# Side-chain replacements in a minibinder against a Streptomyces SUKH-3 domain-containing protein

Target sequence: MSDPVLESRKRGFPVVPFPAATDFLTEHAGLRVMHDVQRDDYIDFTAVPVWGHLFEDMAELSSRLGVRLFPVGWDSTDGEVFVIDEGGRFFCMHHTGDYYMGTGKLEAMIALYRSPTQDAEDFYV

Starting minibinder, 87 residues: MVVEFDLGDPNLLEKVKEYVDRRAPDYSPEDREELKSLLEEGFENPEKAVEIAERFEKLAKKIDAPEAASLPILIVLVANYKLSKRQ

Predicted starting complex, target first:
């Protein structure tokens, strides 16, 4: 796991944690929930994998939403990344698009299994 | 440190109860049993998981049990897993 603050700076799209992100990470860091052991599918609430255009894409989403975002977890199944904003809203970033998961952690976790998922575009400013 | 819970483990509830005991040695026996009872109720009643997870979180914060703070989302994830298997 890489430090997202350090890695985001190296990639030119810095992120800075804020209370909603640090509170969530303090409570949930180190938790991994396996939902298909044979496929090595899990949800991880630690720092996300640093890959490709993640921080650039997050900076674009942050600009569209008008809020700061910070990564707080990911799902290994499809590589989707969970991000939180300053007000406690959760979004997931996926190769098919960005989606709103809910406000607060319990609503966000329910959204992982619900369809249809609400498009993050509905919240653009 | 990584704590792993397997949603497909038939002994998951027992393992999470043991986790509560291991991480909460300073809680009163009554508080530990209440947390475990909420886990059991939540795992057994997936349709009520959000309500039960909220009750668990409120109790954990009331008794200053930060080691249990991640368990409310586990209750919801177990519920989602069980409901997905009923289809």
């Amino acid at each position: 796991m890489s430090d997202p603050v350090l890695e985001s700076r190296k990639r030119g799209f810095p992120v800075v944690p804020f209370p909603a992100a640090t509170d969530f990470l303090t409570e949930h860091a180190g938790l991994r929930v396996m939902h298909d052991v044979q496929r090595d599918d899990y949800i991880d609430f630690t720092a996300v994998p640093v890959w490709g255009h993640l921080f650039e894409d997050m900076a674009e989403l942050s600009s569209r939403l008008g809020v700061r975002l910070f990564p707080v977890g990911w799902d290994s199944t499809d590589g989707e990344v969970f991000v939180i904003d300053e007000g406690g809203r959760f979004f997931c970033m996926h190769h098919t698009g960005d989606y709103y998961m809910g406000t607060g952690k319990l609503e966000a976790m329910i959204a992982l299994y619900r369809s249809p998922t609400q498009d993050a575009e509905d919240f653009y400013v | 440190m990584v704590v792993e819970f397997d949603l497909g483990d038939p002994n998951l509830l027992e393992k999470v109860k043991e986790y509560v005991d291991r991480r909460a040695p300073d809680y009163s026996p009554e508080d530990r049993e209440e947390l475990k009872s909420l886990l059991e109720e939540g795992f057994e009643n997936p349709e009520k998981a959000v309500e039960i997870a909220e009750r668990f979180e409120k109790l954990a914060k009331k008794i200053d049990a930060p080691e249990a703070a991640s368990l409310p989302i586990l209750i919801v994830l177990v519920a989602n897993y069980k409901l997905s298997k009923r289809q």

The site on the SUKH-3 domain-containing protein had two adjoining parts. The binder's first strand and the loop after it paired with the backbone of target G30, R32 and M34. Its third and fourth helices covered a largely nonpolar surface that included target L31, V33, F45, L106, M109, I110 and Y113.

All structures and effects on binding are a prediction model's estimates, presumably reasonable but never measured. Each round changed the best design so far, called the parent, and was compared with it.

## The N-terminal strand and third helix

Round 1 introduced V2T, and predicted affinity stayed about level. Both valine and threonine only grazed target G30 and R32, so the added hydroxyl probably had little to act on.

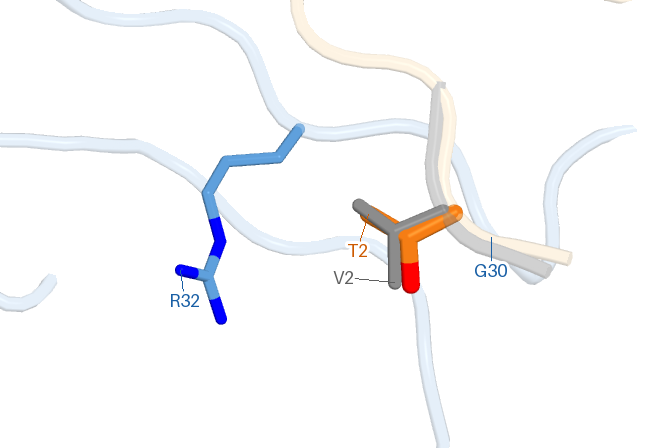
V2T beside target G30 and R32, with the old side chain gray, the new one orange and target residues blue. Dashes in these pictures mark polar contacts in a single prediction; the text goes by what most predictions agree on, which may be fewer bonds.

Round 2 combined M1L with E57R, and the design was predicted to bind more weakly. Binder residue 1 remained at the fringe of target G30. In the third helix, E57 had formed a salt bridge with target K105, despite lying near the like-charged target E27. Arginine lost that bridge and put a positive charge near the lysine, a plausible cause, although the replacements were not separated.

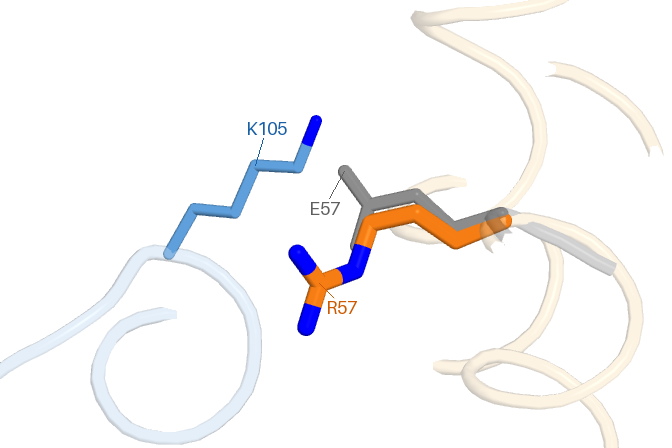
E57R with target K105.

M1H, in round 3, was predicted to be harmless. Histidine brushed target A29 as well as G30 without settling against either, and the starting design remained the parent.

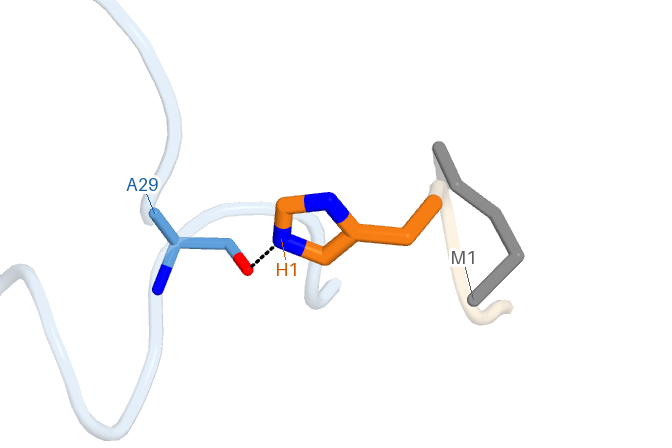
M1H beside target A29.

Round 4 tested E4A, which left predicted affinity essentially unchanged. Glutamate had lain against target R32 in a salt bridge, whereas alanine only skimmed target R32 and M34. That ion pair appeared dispensable, perhaps because water competed for both charges. The replacement was not kept.

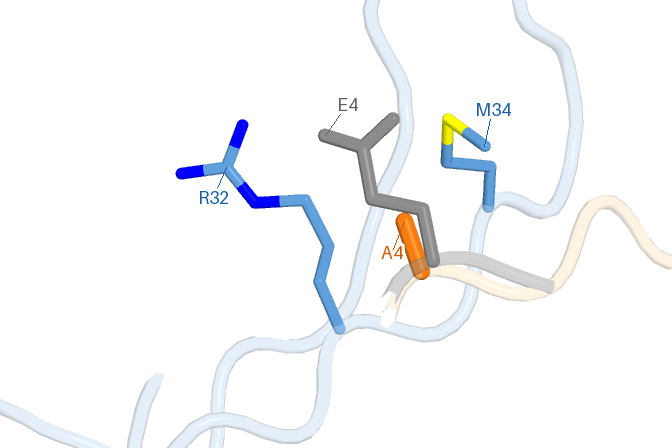
E4A with target R32 and M34.

## The helices and the loop after the strand

With A60V and N80M in round 5, predicted affinity rose. Binder position 60 had no consistent contact with the target in either form. In the fourth helix, N80 had hydrogen-bonded to the backbone of target M109 and rested against Y113. Methionine gave up the bond but lay against both target I110 and Y113, while binder V76 shifted from target I110 to L106. A nonpolar side chain plausibly suited this patch better, though V60 may have contributed from within the binder. Both replacements entered the parent.

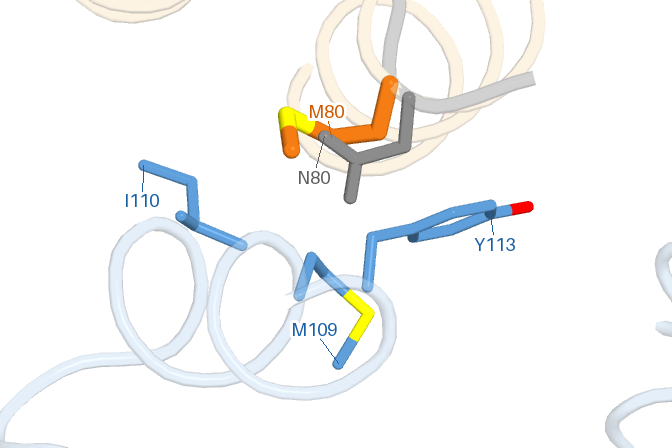
N80M among target M109, I110 and Y113.

L7H, in round 6, made the design less likely to bind, by the model. In the loop after the strand, histidine preserved leucine's contact with target V33 and backbone pairing with M34. It also reached target H35 and added hydrogen bonds to target Y113 and the M34 backbone, while binder I73 exchanged target L31 for F24. The new bonds may not have repaid the cost of removing water from a polar ring.

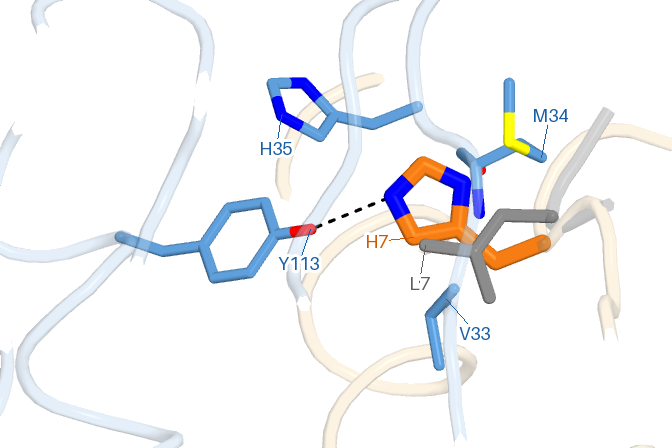
L7H with target V33, M34, H35 and Y113.

Round 7 made L77M, and the result was predicted to bind more tightly. Leucine had touched target V33 and M109; methionine kept both and extended to target F45 and Y113. Binder Y81 also gained a hydrogen bond to the backbone of target H35, although binder L74 left target V33. The flexible, unbranched side chain probably fitted this hydrophobic recess more fully. This design became the parent.

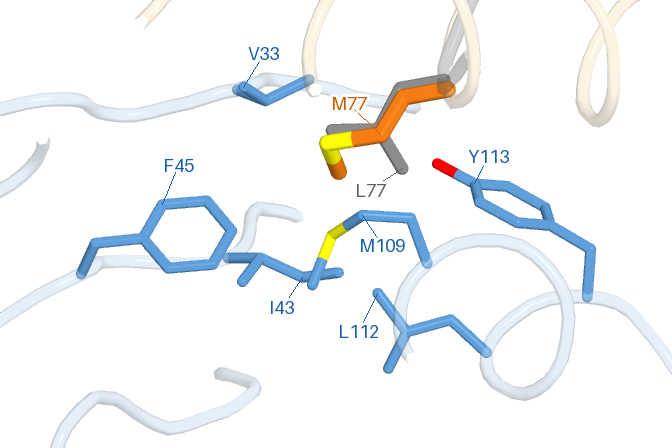
L77M among target V33, I43, F45, M109, L112 and Y113.

## The strand and fourth helix around target L31

The pairing of F5Y and P72A in round 8 was predicted to be harmful. Tyrosine retained phenylalanine's contact with target L31 and its backbone bonds, and binder residue 72 still only grazed target L106. Binder S70 and V76, however, lost their contacts with target H28 and L106, respectively. The helix may have shifted, but the contacts did not show which replacement was responsible.

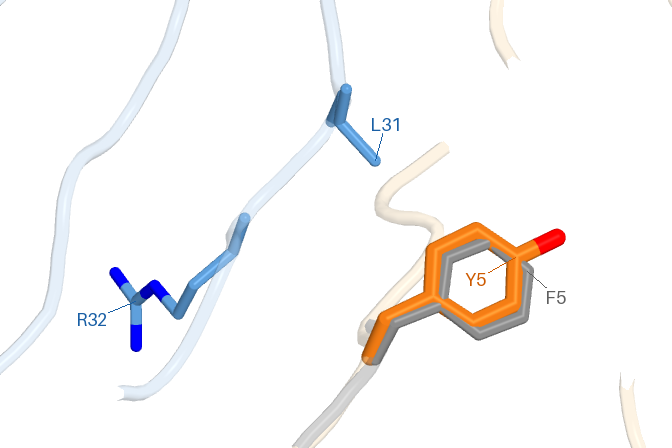
F5Y beside target L31 and R32.

Round 9 brought I73V together with M77E, and predicted affinity fell. The shorter valine no longer reached target L31. Glutamate hydrogen-bonded to target H35 but lost methionine's contacts with F45 and Y113, and binder Y81 came away from H35. Either looser packing or a charge in nonpolar surroundings could account for the decline.

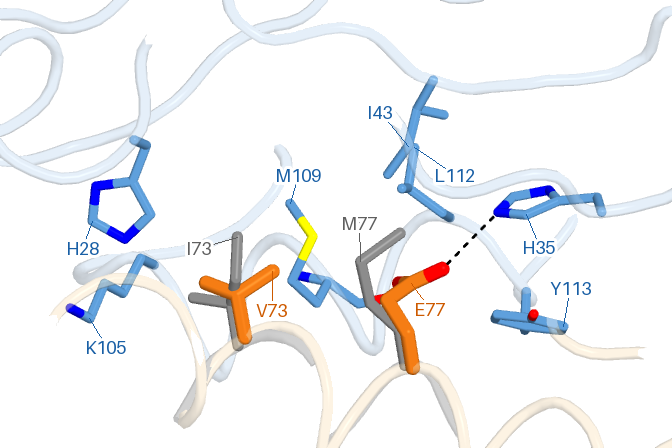
M77E and I73V with target residues including H28, H35, M109 and Y113.

V3I, in round 10, was predicted to bind about as well as the parent and was not retained. Isoleucine added a contact with target L31 and kept the backbone bonds to target G30 and R32, which may have been this position's main contribution.

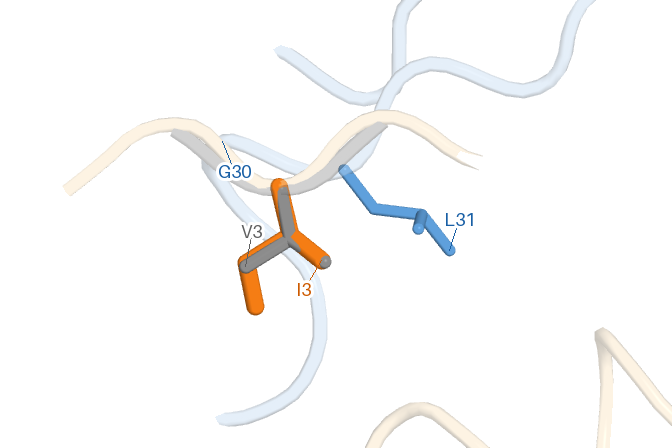
V3I beside target G30 and L31.

Predicted affinity fell sharply with F5G and I73V in round 11. Both positions lost contact with target L31, and glycine also lost the backbone bonds to target R32 and M34. Glycine can form such bonds, but its flexibility and the missing ring probably loosened the strand. Its share of the loss was not isolated.

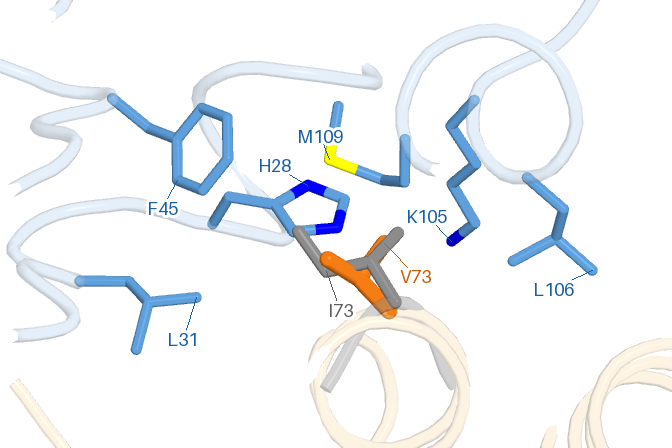
I73V among target H28, L31, F45, K105, L106 and M109.

Round 12 tried I73F with Y81W, giving a design predicted to bind far more weakly. Phenylalanine kept all of isoleucine's partners and added target F24 and L106, but binder A69, S70 and V76 separated from target E27, H28 and L106, respectively. Tryptophan stayed against target H35 without tyrosine's hydrogen bond. A ring wedged beneath the helix, the missing bond, or both may have outweighed the added contacts.

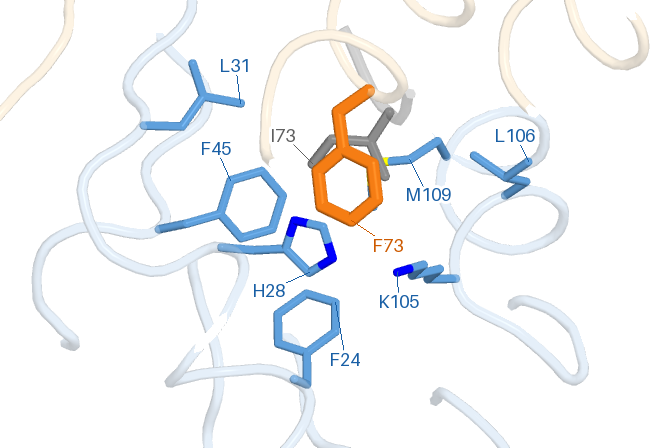
I73F with target residues including F24, L31, F45 and L106.

## The strand, loop and helix end near target M34 and Y113

L7Y, in round 13, was predicted to be very harmful. Tyrosine maintained leucine's contacts with target V33 and H35 and reached target Y113, forming a hydrogen bond, while binder Y81 lost its hold on H35. As with histidine, a polar ring at position 7 seemed to gain its bond at the expense of nearby interactions.

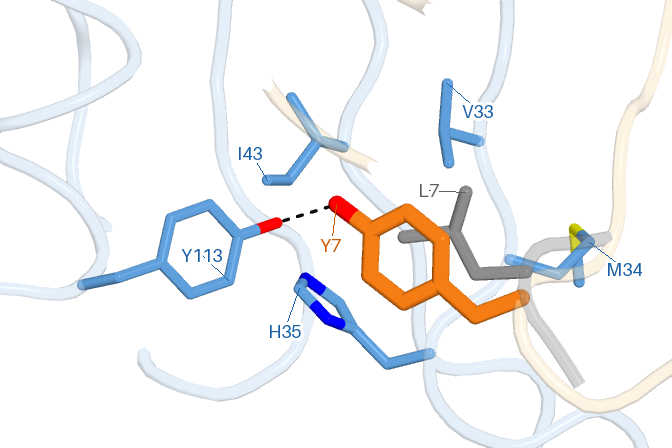
L7Y among target V33, M34, H35, I43 and Y113.

Round 14 reversed a charge with E4K, and predicted affinity hardly moved. Lysine lay along target R32 as glutamate had, despite the like charges. Together with E4A, this suggested that charge mattered little here.

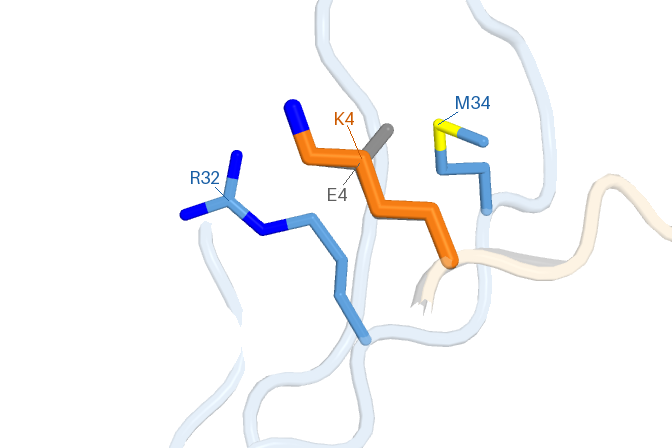
E4K with target R32 and M34.

D6N and M80Y, in round 15, were together predicted to be harmless. Asparagine stayed against target M34 but lost V37, and tyrosine covered target I110 and Y113 as methionine had. Binder position 80 apparently had room for a ring, but the parent was left unchanged.

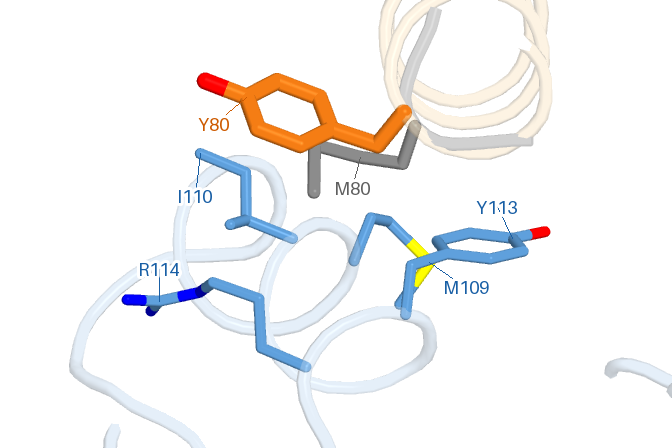
M80Y with target M109, I110, Y113 and R114.

## The fourth helix across target M109

After M77Q in round 16, the design was much less likely to bind, by the model. Glutamine still touched target V33, M109 and Y113 and hydrogen-bonded to the last, but it lost target F45, and binder Y81 detached from target H35. Because glutamine and methionine are similar in size, polarity was the likely problem, consistent with the earlier glutamate variant.

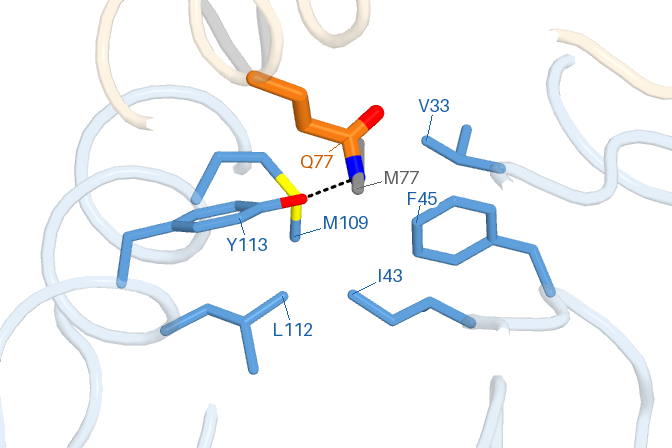
M77Q among target V33, I43, F45, M109, L112 and Y113.

Round 17 combined A69P and I73A, and predicted affinity dropped steeply. Isoleucine had spanned target H28, L31, F45, K105 and M109, whereas alanine reached only M109. Proline made only glancing contact with target E27, against which A69 had rested. A cavity at position 73 was a reasonable explanation, though proline may also have disturbed the helix.

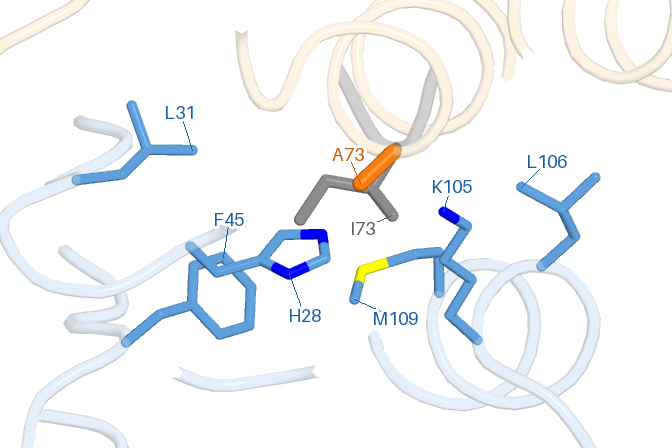
I73A with target H28, L31, F45, K105, L106 and M109.

With M80K, the design in round 18 was predicted to bind much more weakly. Lysine kept target Y113 but lost I110, and binder M77 and Y81 parted from target F45 and H35, respectively. A patch that accepted methionine and tyrosine was probably a poor setting for a positive charge.

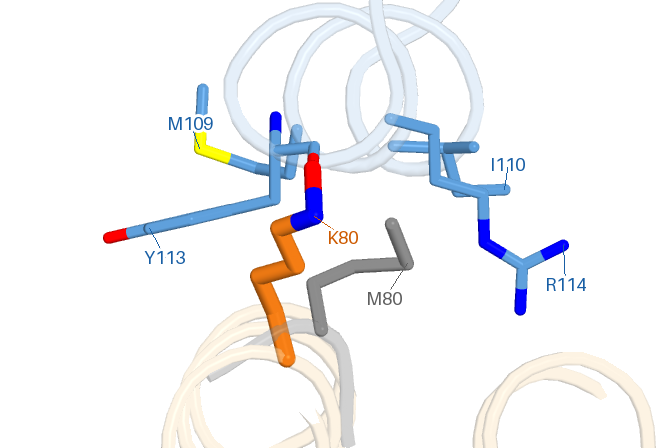
M80K beside target M109, I110, Y113 and R114.

Round 19 introduced V76Y, which was predicted to be strongly harmful. Tyrosine contacted target L106 and M109 just as valine had, so its own partners did not explain the result. Its bulk may have displaced the helices: although some contacts formed elsewhere, binder A53 lost target L106, binder I73 lost target L31, and binder Y81 lost its hydrogen bond.

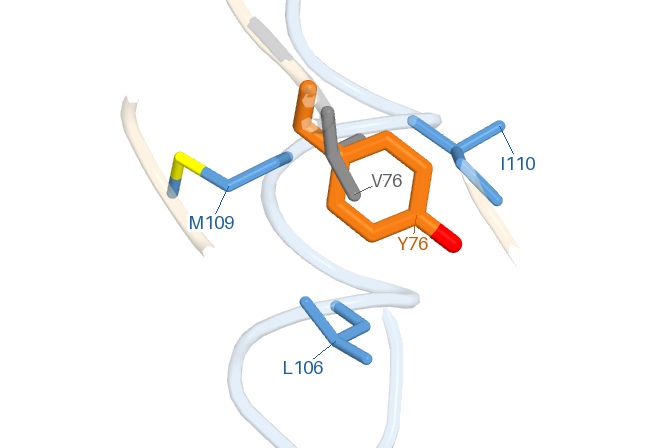
V76Y with target L106, M109 and I110.

## The whole interface

The best design came from round 7 and carried A60V, L77M and N80M. It was predicted to bind far more tightly than the starting design, with a confidently modelled interface.

Final sequence: MVVEFDLGDPNLLEKVKEYVDRRAPDYSPEDREELKSLLEEGFENPEKAVEIAERFEKLVKKIDAPEAASLPILIVMVAMYKLSKRQ

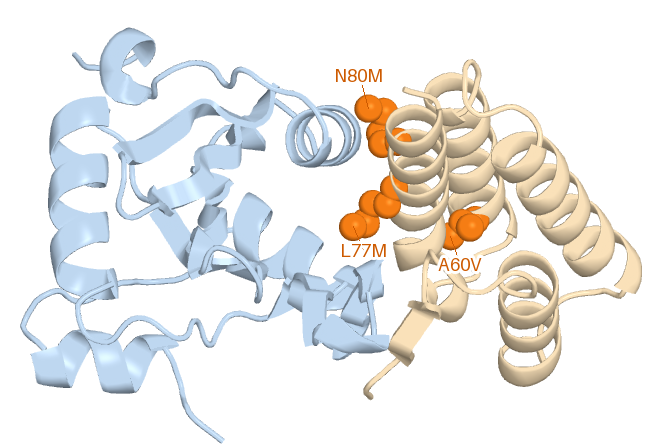
The final complex, with the target pale blue, the binder pale orange and the side chains that differ from the start as orange spheres.

The predictions favored a binder that paired its backbone at positions 3, 5 and 7 with target G30, R32 and M34, keeping phenylalanine at 5 and leucine at 7. On the fourth helix they favored nonpolar side chains of fitting size: isoleucine at 73, a compact valine at 76, methionine at 77, and methionine or possibly tyrosine at 80. The best design also had binder E57 paired with target K105 and binder Y81 bonded to the backbone of target H35. Binder positions 5, 57, 73 and 81 were only ever replaced alongside another, so their individual roles were less certain.

Binder positions 1 to 4 tolerated change without predicted gain. The predictions argued against polar rings at 7, polar or charged residues at 77, lysine at 80 and a bulky ring at 76, and more tentatively against glycine at 5 or any change of size at 73. On this surface, extra contacts or hydrogen bonds did not by themselves raise predicted affinity, and a close nonpolar fit appeared to matter more.